Mutations in a minibinder against an archaeal DUF1508 domain-containing protein

The target is a DUF1508 domain-containing protein from Archaea.

Target sequence: MANYKLYRDGEITFTLQAPDNATIAIVSVKSTNSHYQAYLSDLRNHAFKKPVLIYHGQDKKLAITAAQGVARYFARSLDSNFEDKTEIEP

Starting binder sequence: MSEEEIERRYEEAKRFLSKISPKNNPKVYETLILFIGFLETLLLLREKGFSKRKIREYKRSFKRMLRKRLRRKFGKKAGEFVFEFLFIDE

Predicted structure:
Amino acid sequence: MANYKLYRDGEITFTLQAPDNATIAIVSVKSTNSHYQAYLSDLRNHAFKKPVLIYHGQDKKLAITAAQGVARYFARSLDSNFEDKTEIEP
Amino acid sequence: MSEEEIERRYEEAKRFLSKISPKNNPKVYETLILFIGFLETLLLLREKGFSKRKIREYKRSFKRMLRKRLRRKFGKKAGEFVFEFLFIDE
Repeated sequence: MANYKLYRDGEITFTLQAPDNATIAIVSVKSTNSHYQAYLSDLRNHAFKKPVLIYHGQDKKLAITAAQGVARYFARSLDSNFEDKTEIEP
Repeated sequence: MSEEEIERRYEEAKRFLSKISPKNNPKVYETLILFIGFLETLLLLREKGFSKRKIREYKRSFKRMLRKRLRRKFGKKAGEFVFEFLFIDE
């Protein structure tokens, strides 16, 4: 049967979808004043009721990689067999 | 922290998480998700070839954010205890 899917939706966004293609969570990076912030948004409130800051710093690649790492674990916590498509660059 | 130590802490944290209900222990569940995500990110940073200096920067940034979050969620004393517990082997 189909699994949860995690994919990179653009340079700075990681989207987790259920098997029916519903969006479950988004991890994204935003830029403010030469800094980058990575946020996890748990849209179905599996663990977090509000967006969670997971990285704040000056290194864009670090922010994106931190977003990927959290997204992969969050996906795995919901479906140990999730399909990880985040190595595909947009 | 060596890759083997990260993997050991990762597996230990996952076993602990499997015993925690998000409905009964939401603050602990949230904290474990973030901590395990941090460990997975450390592994990913190494896999992608980030320098030790960049990994140390990420670790410092995450610990700062998590410490502040724990103090807010659990209160000053309990939050510090949880933070020290998570990083006792560092």

Every structure and every statement about binding here comes from computation rather than from experimental measurement.

1. The first candidate carries F50->L, with the starting binder as its parent. F50, in the loop between binder helices 2 and 3, rests against target K61, L62 and T65. Predicted binding is greatly reduced. Leucine reaches only target L62, which suggests that the broad aromatic ring covers this stretch of target helix better than a smaller aliphatic side chain.

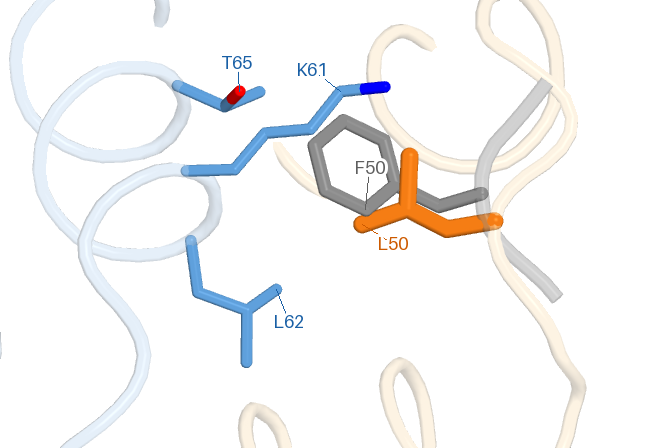
F50->L beside target K61, L62 and T65, with the old side chain gray, the new one orange and target residues blue. Each close-up shows one of several predicted models, with close polar atoms joined by dashes; the text counts only contacts that most of the models share.

2. In Y10->W + K54->E, the helix 1 tyrosine being replaced hydrogen-bonds to target R76, and the helix 3 lysine forms a salt bridge with target D59. The modelled interaction gets weaker. W10 touches target R76 without the hydrogen bond, and E54 puts a negative charge near the acidic target D59. Either change could account for the loss.

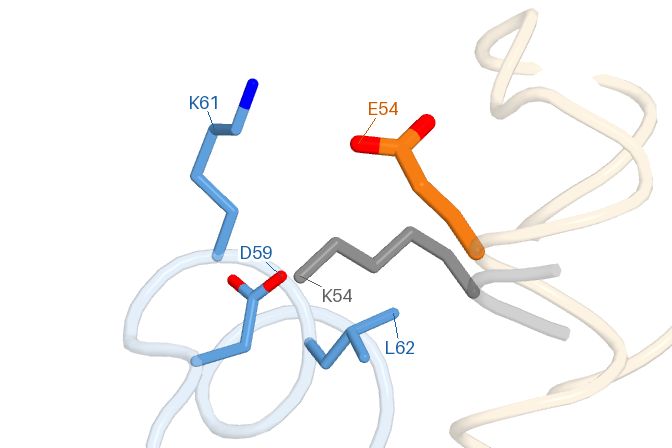
K54->E with target D59, K61 and L62.

3. E40->L + K48->A alters binder helix 2, where E40 forms salt bridges with target R72 and R76 and touches target Y73, while K48 lies against target T65. The pair is predicted to impair binding severely. The binder can no longer be placed reliably, so its new contacts are unknown. Loss of the acid facing the arginines is a plausible cause, although K48->A may contribute.

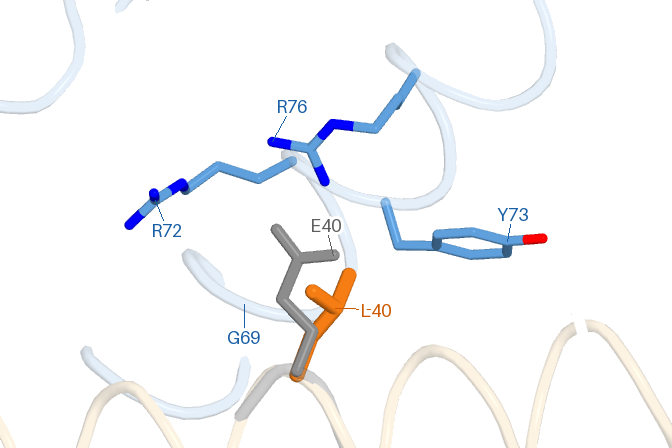
E40->L, laid onto the parent's pose, with target G69, R72, Y73 and R76.

4. R69->N shortens a helix 3 side chain that leans on target V52. Predicted binding is reduced. N69 makes no consistent target contact; elsewhere, binder E40 gains contact with target G69 and binder K48 leaves target T65. Asparagine may be too short to reach the target strand, though the shifts along helix 2 could also matter.

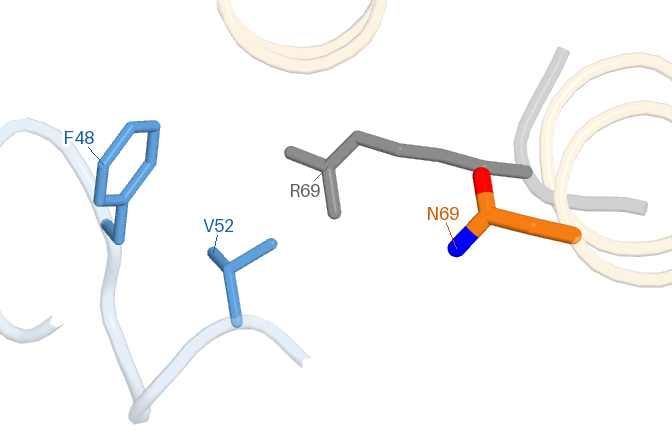
R69->N near target F48 and V52.

5. F50->L + E57->D combines the earlier loop mutation, opposite target K61, L62 and T65, with a change to a helix 3 glutamate that also touches target L62. The modelled interaction gets much weaker. No dependable bound arrangement emerges. F50->L is costly enough alone to be the likely cause, leaving the effect of the shorter acid unresolved.

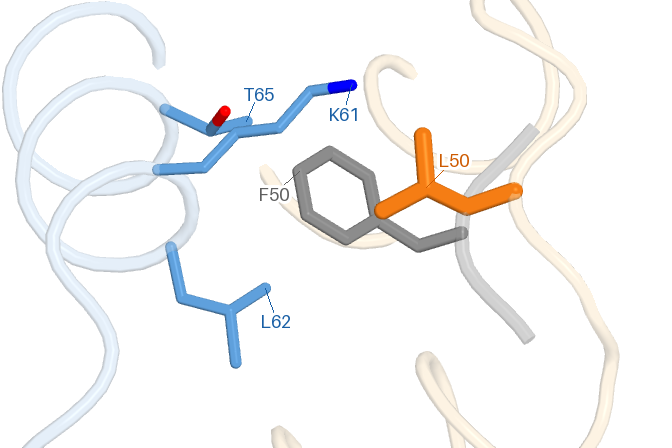
F50->L with target K61, L62 and T65.

6. E40->R + K54->E reverses two binder charges. In the parent, E40 pairs with target R72 and R76, and K54 with target D59. This candidate is predicted to impair binding. R40 finds no stable partner, E54 sits near target D59, and binder Y10 and Y29 lose their contacts with target R76 and A47, respectively. Repulsion between like charges at either site is a reasonable explanation.

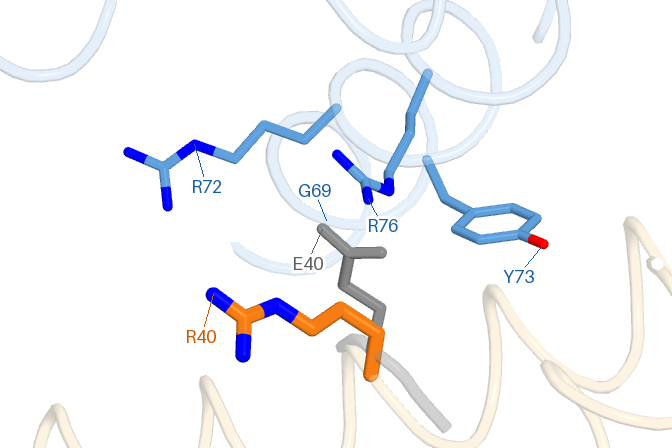
E40->R with target G69, R72, Y73 and R76.

7. E40->I + R69->E replaces the acid paired with target R72 and R76 and the arginine beside target V52. Predicted binding is sharply reduced. I40 touches target G69 and Y73 but cannot form salt bridges, and E69 has no lasting contact. Binder I33 gains target F74, while the hydrogen bond to target R76 and some contacts with target A47 and F48 disappear. Nonpolar contact seems a poor substitute for charge pairing, though both mutations may contribute.

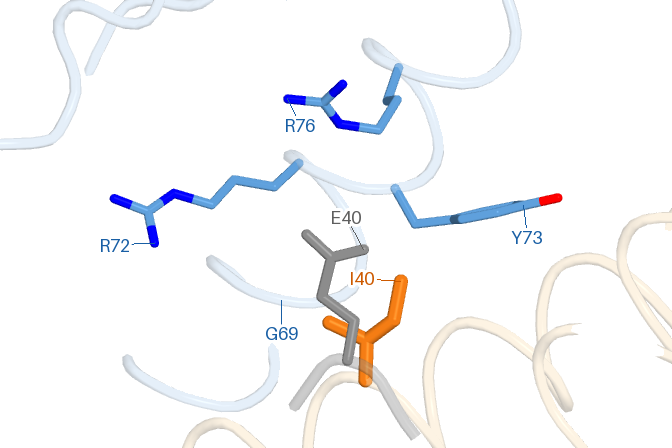
E40->I with target G69, R72, Y73 and R76.

8. Both mutations in E57->H + F62->L lie in binder helix 3, where E57 meets target L62 and F62 only grazes target I54. The modelled interaction becomes far weaker. H57 makes no regular target contact, and the new leucine remains marginal. Binder S61 loses its hydrogen bond to the backbone of target H56, while helix 2 gains contacts with target A47 and F74. These modest changes do not clearly explain so large a loss.

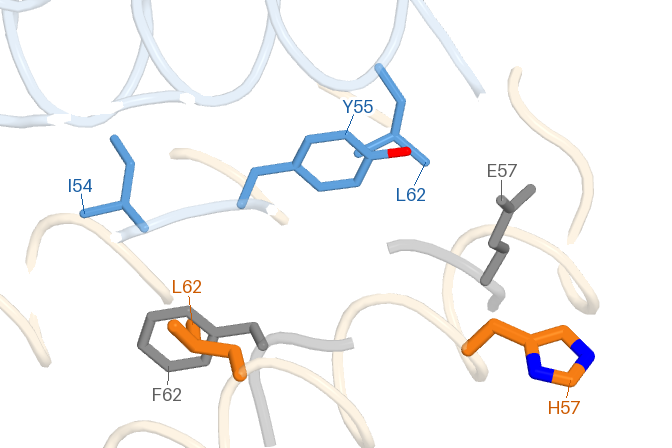
E57->H + F62->L near target I54, Y55 and L62.

9. Y10->E + F50->V exchanges two aromatic residues, one hydrogen-bonded to target R76 and the other covering target K61, L62 and T65. It is predicted to impair binding greatly. The modelled complex is too uncertain for contacts to be assigned. The result fits a need for a large side chain at binder position 50, although Y10->E cannot be excluded as a cause.

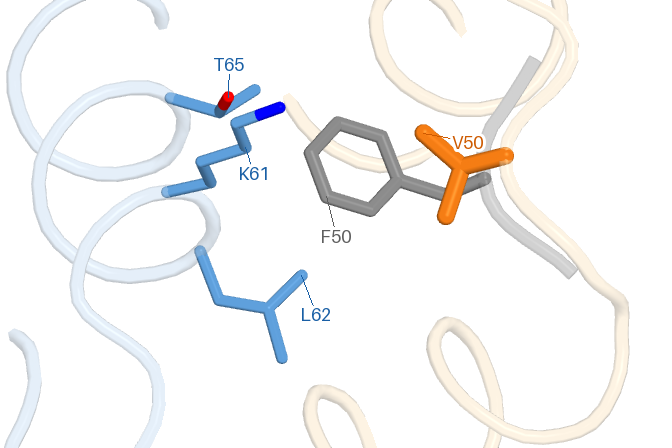
F50->V with target K61, L62 and T65.

10. L44->I moves the branch point of a helix 2 side chain lying against target T65 and Q68. Predicted binding is reduced. I44 keeps the same partners, but binder K48 and F50 lose contact with target T65 as binder T41 gains it. Branching next to the backbone may change how the two helices fit together.

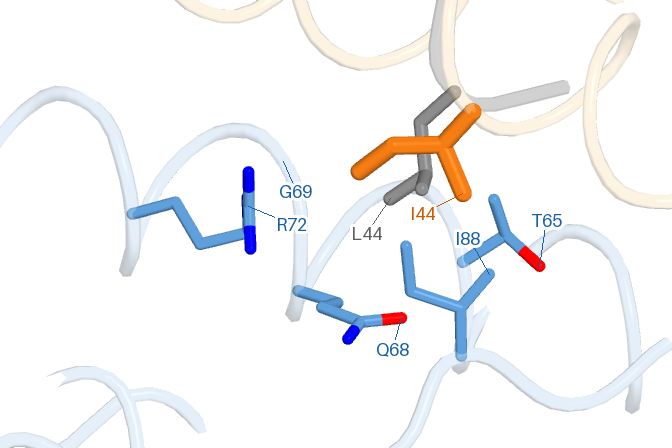
L44->I with target T65, Q68, G69, R72 and I88.

11. E30->Q swaps an acid for an amide at a helix 2 position touching target F48. Predicted binding is improved, and this candidate becomes the parent. Q30 keeps that contact and adds a hydrogen bond to the backbone of target A47. Binder K48 also gains a hydrogen bond to target Q68 and binder K54 reaches target L62, while binder R69 slips away from target V52. The likely advantage is that an amide can donate a hydrogen bond to a backbone carbonyl, which a carboxylate cannot.

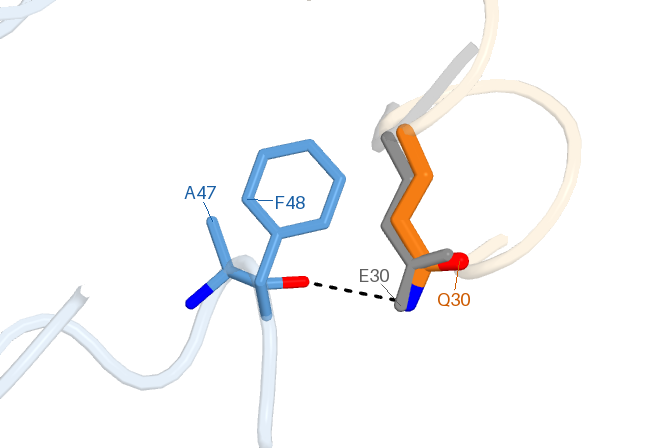
E30->Q beside target A47 and F48.

12. Q30->E + L45->M restores the acid where glutamine bonds to the target A47 backbone, and replaces a helix 2 leucine touching target L62 and T65. The modelled interaction weakens. E30 touches target A47 and F48 without the hydrogen bond, and M45 retains only target L62. Undoing the previous mutation could suffice to explain this, so methionine's own effect is uncertain.

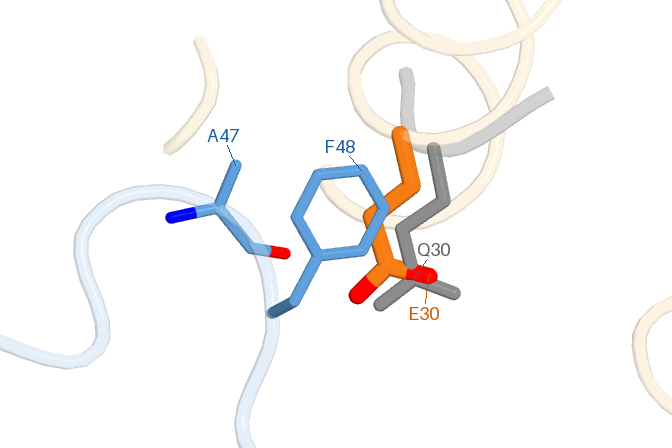
Q30->E beside target A47 and F48.

13. I33->T + L44->H places more polar side chains on helix 2, where I33 contacts target F48 and Y73, and L44 contacts target T65 and Q68. Predicted binding is essentially unchanged, and the parent is retained. T33 keeps the same partners, while H44 extends to target G69 and R72 and hydrogen-bonds to target Q68 and R72. However, binder Y10 and L17 leave target Y73, and Y10 loses its bond to target R76. Gains along helix 2 may be offset by these losses on helix 1.

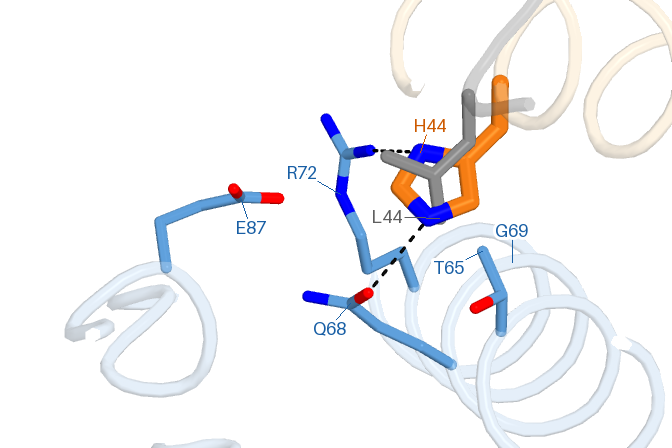
L44->H with target T65, Q68, G69, R72 and E87.

14. L34->F + L44->E replaces two helix 2 leucines, the first against target F48 and V52 and the second against target T65 and Q68. Predicted binding is greatly reduced. F34 keeps only target F48, E44 keeps only target T65, and binder I33 loses target F48. The larger ring may crowd its neighbour, and a carboxylate may be costly to bury between helices, but the two effects are not separated.

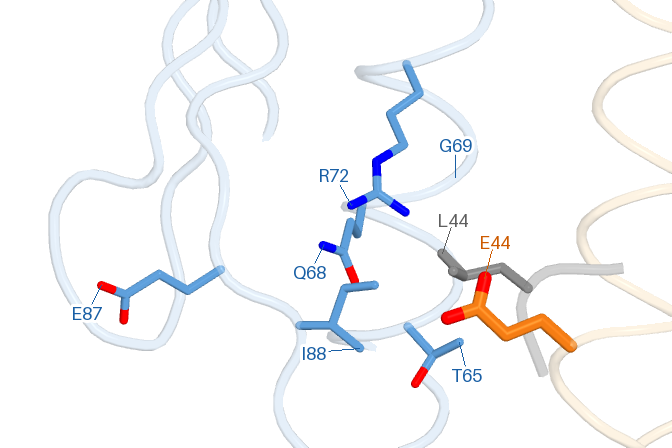
L44->E with target T65, Q68, G69, R72, E87 and I88.

15. I33->T + I36->L changes isoleucines on successive turns of helix 2. Both touch target Y73, and I33 also meets target F48. The combination is predicted to improve binding and becomes the parent. The new residues keep the old partners, but binder E40 now lies against target R72 and binder E47 forms a salt bridge with it. Some contacts fade, including that of binder L17 with target Y73. A subtle repositioning toward the arginine may explain the gain, which cannot be assigned to either mutation alone.

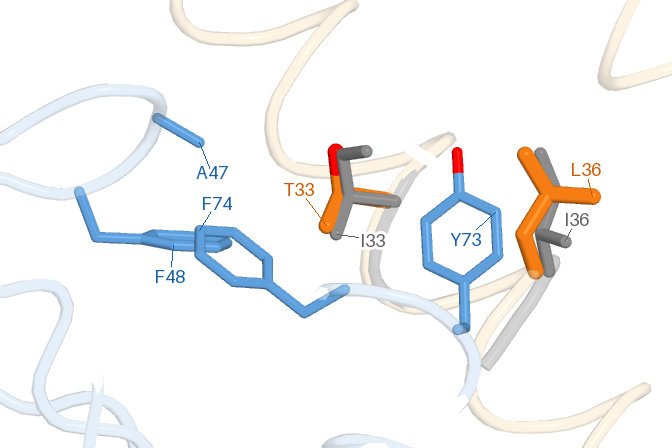
I33->T + I36->L with target A47, F48, Y73 and F74.

16. In L44->E + R69->V, the parent's leucine contacts target T65, Q68, R72 and I88, whereas its arginine only brushes target F48 and V52. The modelled interaction gets much weaker. E44 retains only target T65, V69 stays peripheral, and binder E40 loses close packing with target G69 and R72. Together with candidate 14, this points to glutamate as a poor fit at binder position 44, although it is never tested alone.

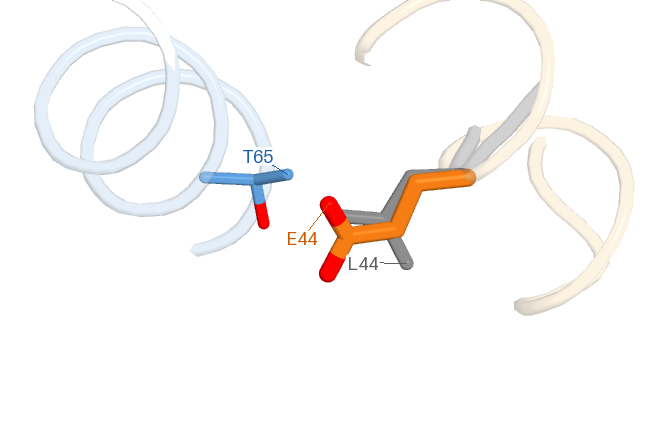
L44->E beside target T65, with the parent binder laid onto the new pose.

17. Y29->H + E40->S shortens two helix 2 side chains. Y29 hydrogen-bonds to target H46 and touches target A47, while E40 pairs with target R72 and R76 and contacts target G69 and Y73. Predicted binding is strongly reduced. H29 keeps only target A47, and S40 reaches only target G69, bonding to its backbone. The salt bridge from binder E47 to target R72 also disappears. The lost charge pairs probably matter, and the missing bond to target H46 may add to the cost.

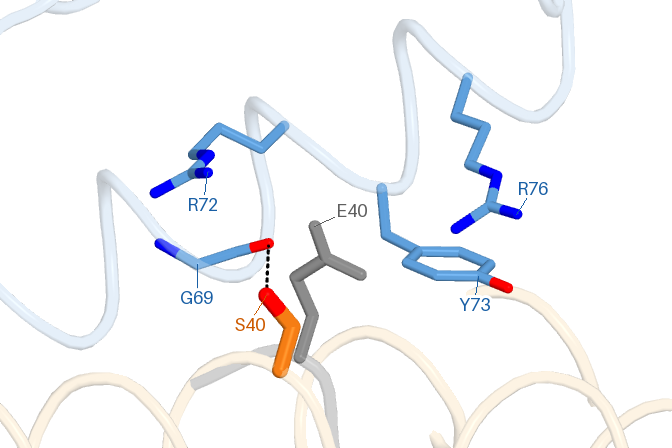
E40->S with target G69, R72, Y73 and R76.

18. L17->I + S61->A changes a helix 1 leucine at the fringe of target Y73 and a helix 3 serine hydrogen-bonded to the backbone of target H56. The modelled interaction gets stronger, and both mutations are kept. I17 remains at the fringe, and A61 only skims target Y55 and H56. The contacts do not explain the gain. Alanine's preference for helices might help, but neither mutation is isolated.

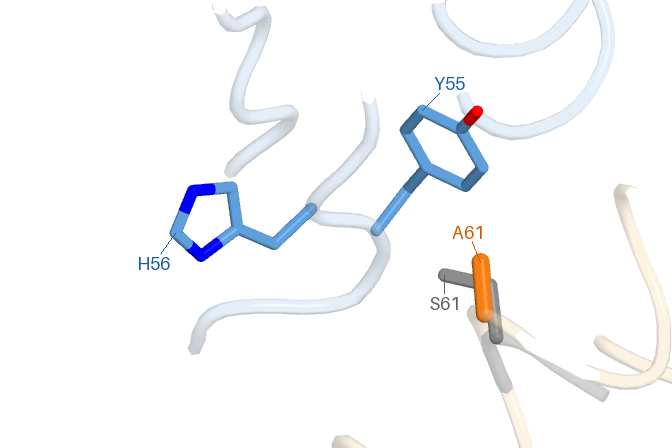
S61->A beside target Y55 and H56.

Candidate 18 is the best design overall, carrying L17->I + E30->Q + I33->T + I36->L + S61->A. Its predicted binding is greatly improved over the start, and its interface is modelled with confidence.

Final binder sequence: MSEEEIERRYEEAKRFISKISPKNNPKVYQTLTLFLGFLETLLLLREKGFSKRKIREYKRAFKRMLRKRLRRKFGKKAGEFVFEFLFIDE

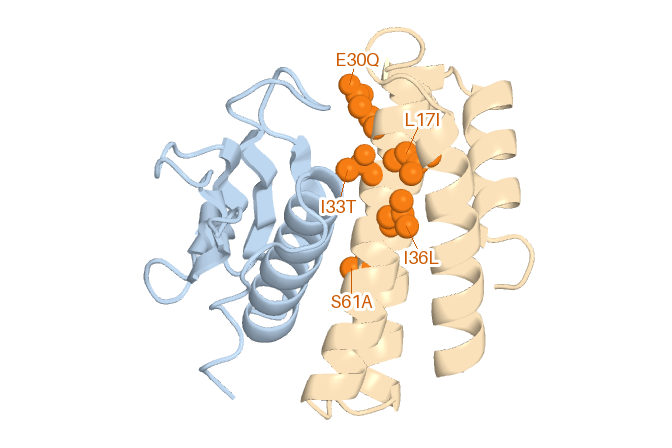
The final complex, with the target pale blue, the binder pale orange and side chains that differ from the start as orange spheres.

The predictions favor a binder whose helix 2 follows the target helix from K61 to R76, combining close packing with complementary charges. They favor glutamate at binder position 40 facing target R72 and R76, and lysine at position 54 facing target D59, although the evidence for both comes from paired mutations. Single mutations support phenylalanine over leucine at position 50, against target K61 and L62, and leucine over isoleucine at position 44, against target T65 and Q68. Histidine appears tolerated at 44 alongside I33->T.

At the target loop from H46 to F48, the preferred binder residues offer hydrogen bonds: glutamine at 30 and, less certainly, tyrosine at 29. Around target Y73, binder T33 and L36 are favored as a pair, with binder Y10 bonding to nearby target R76. Binder L34, L45, Y58 and M65 supply further nonpolar contact, while the serine hydrogen bond at position 61 appears dispensable. The predictions argue against shrinking binder position 50, removing the acid at 40, placing glutamate at 44 or 54, or shortening binder R69 to asparagine.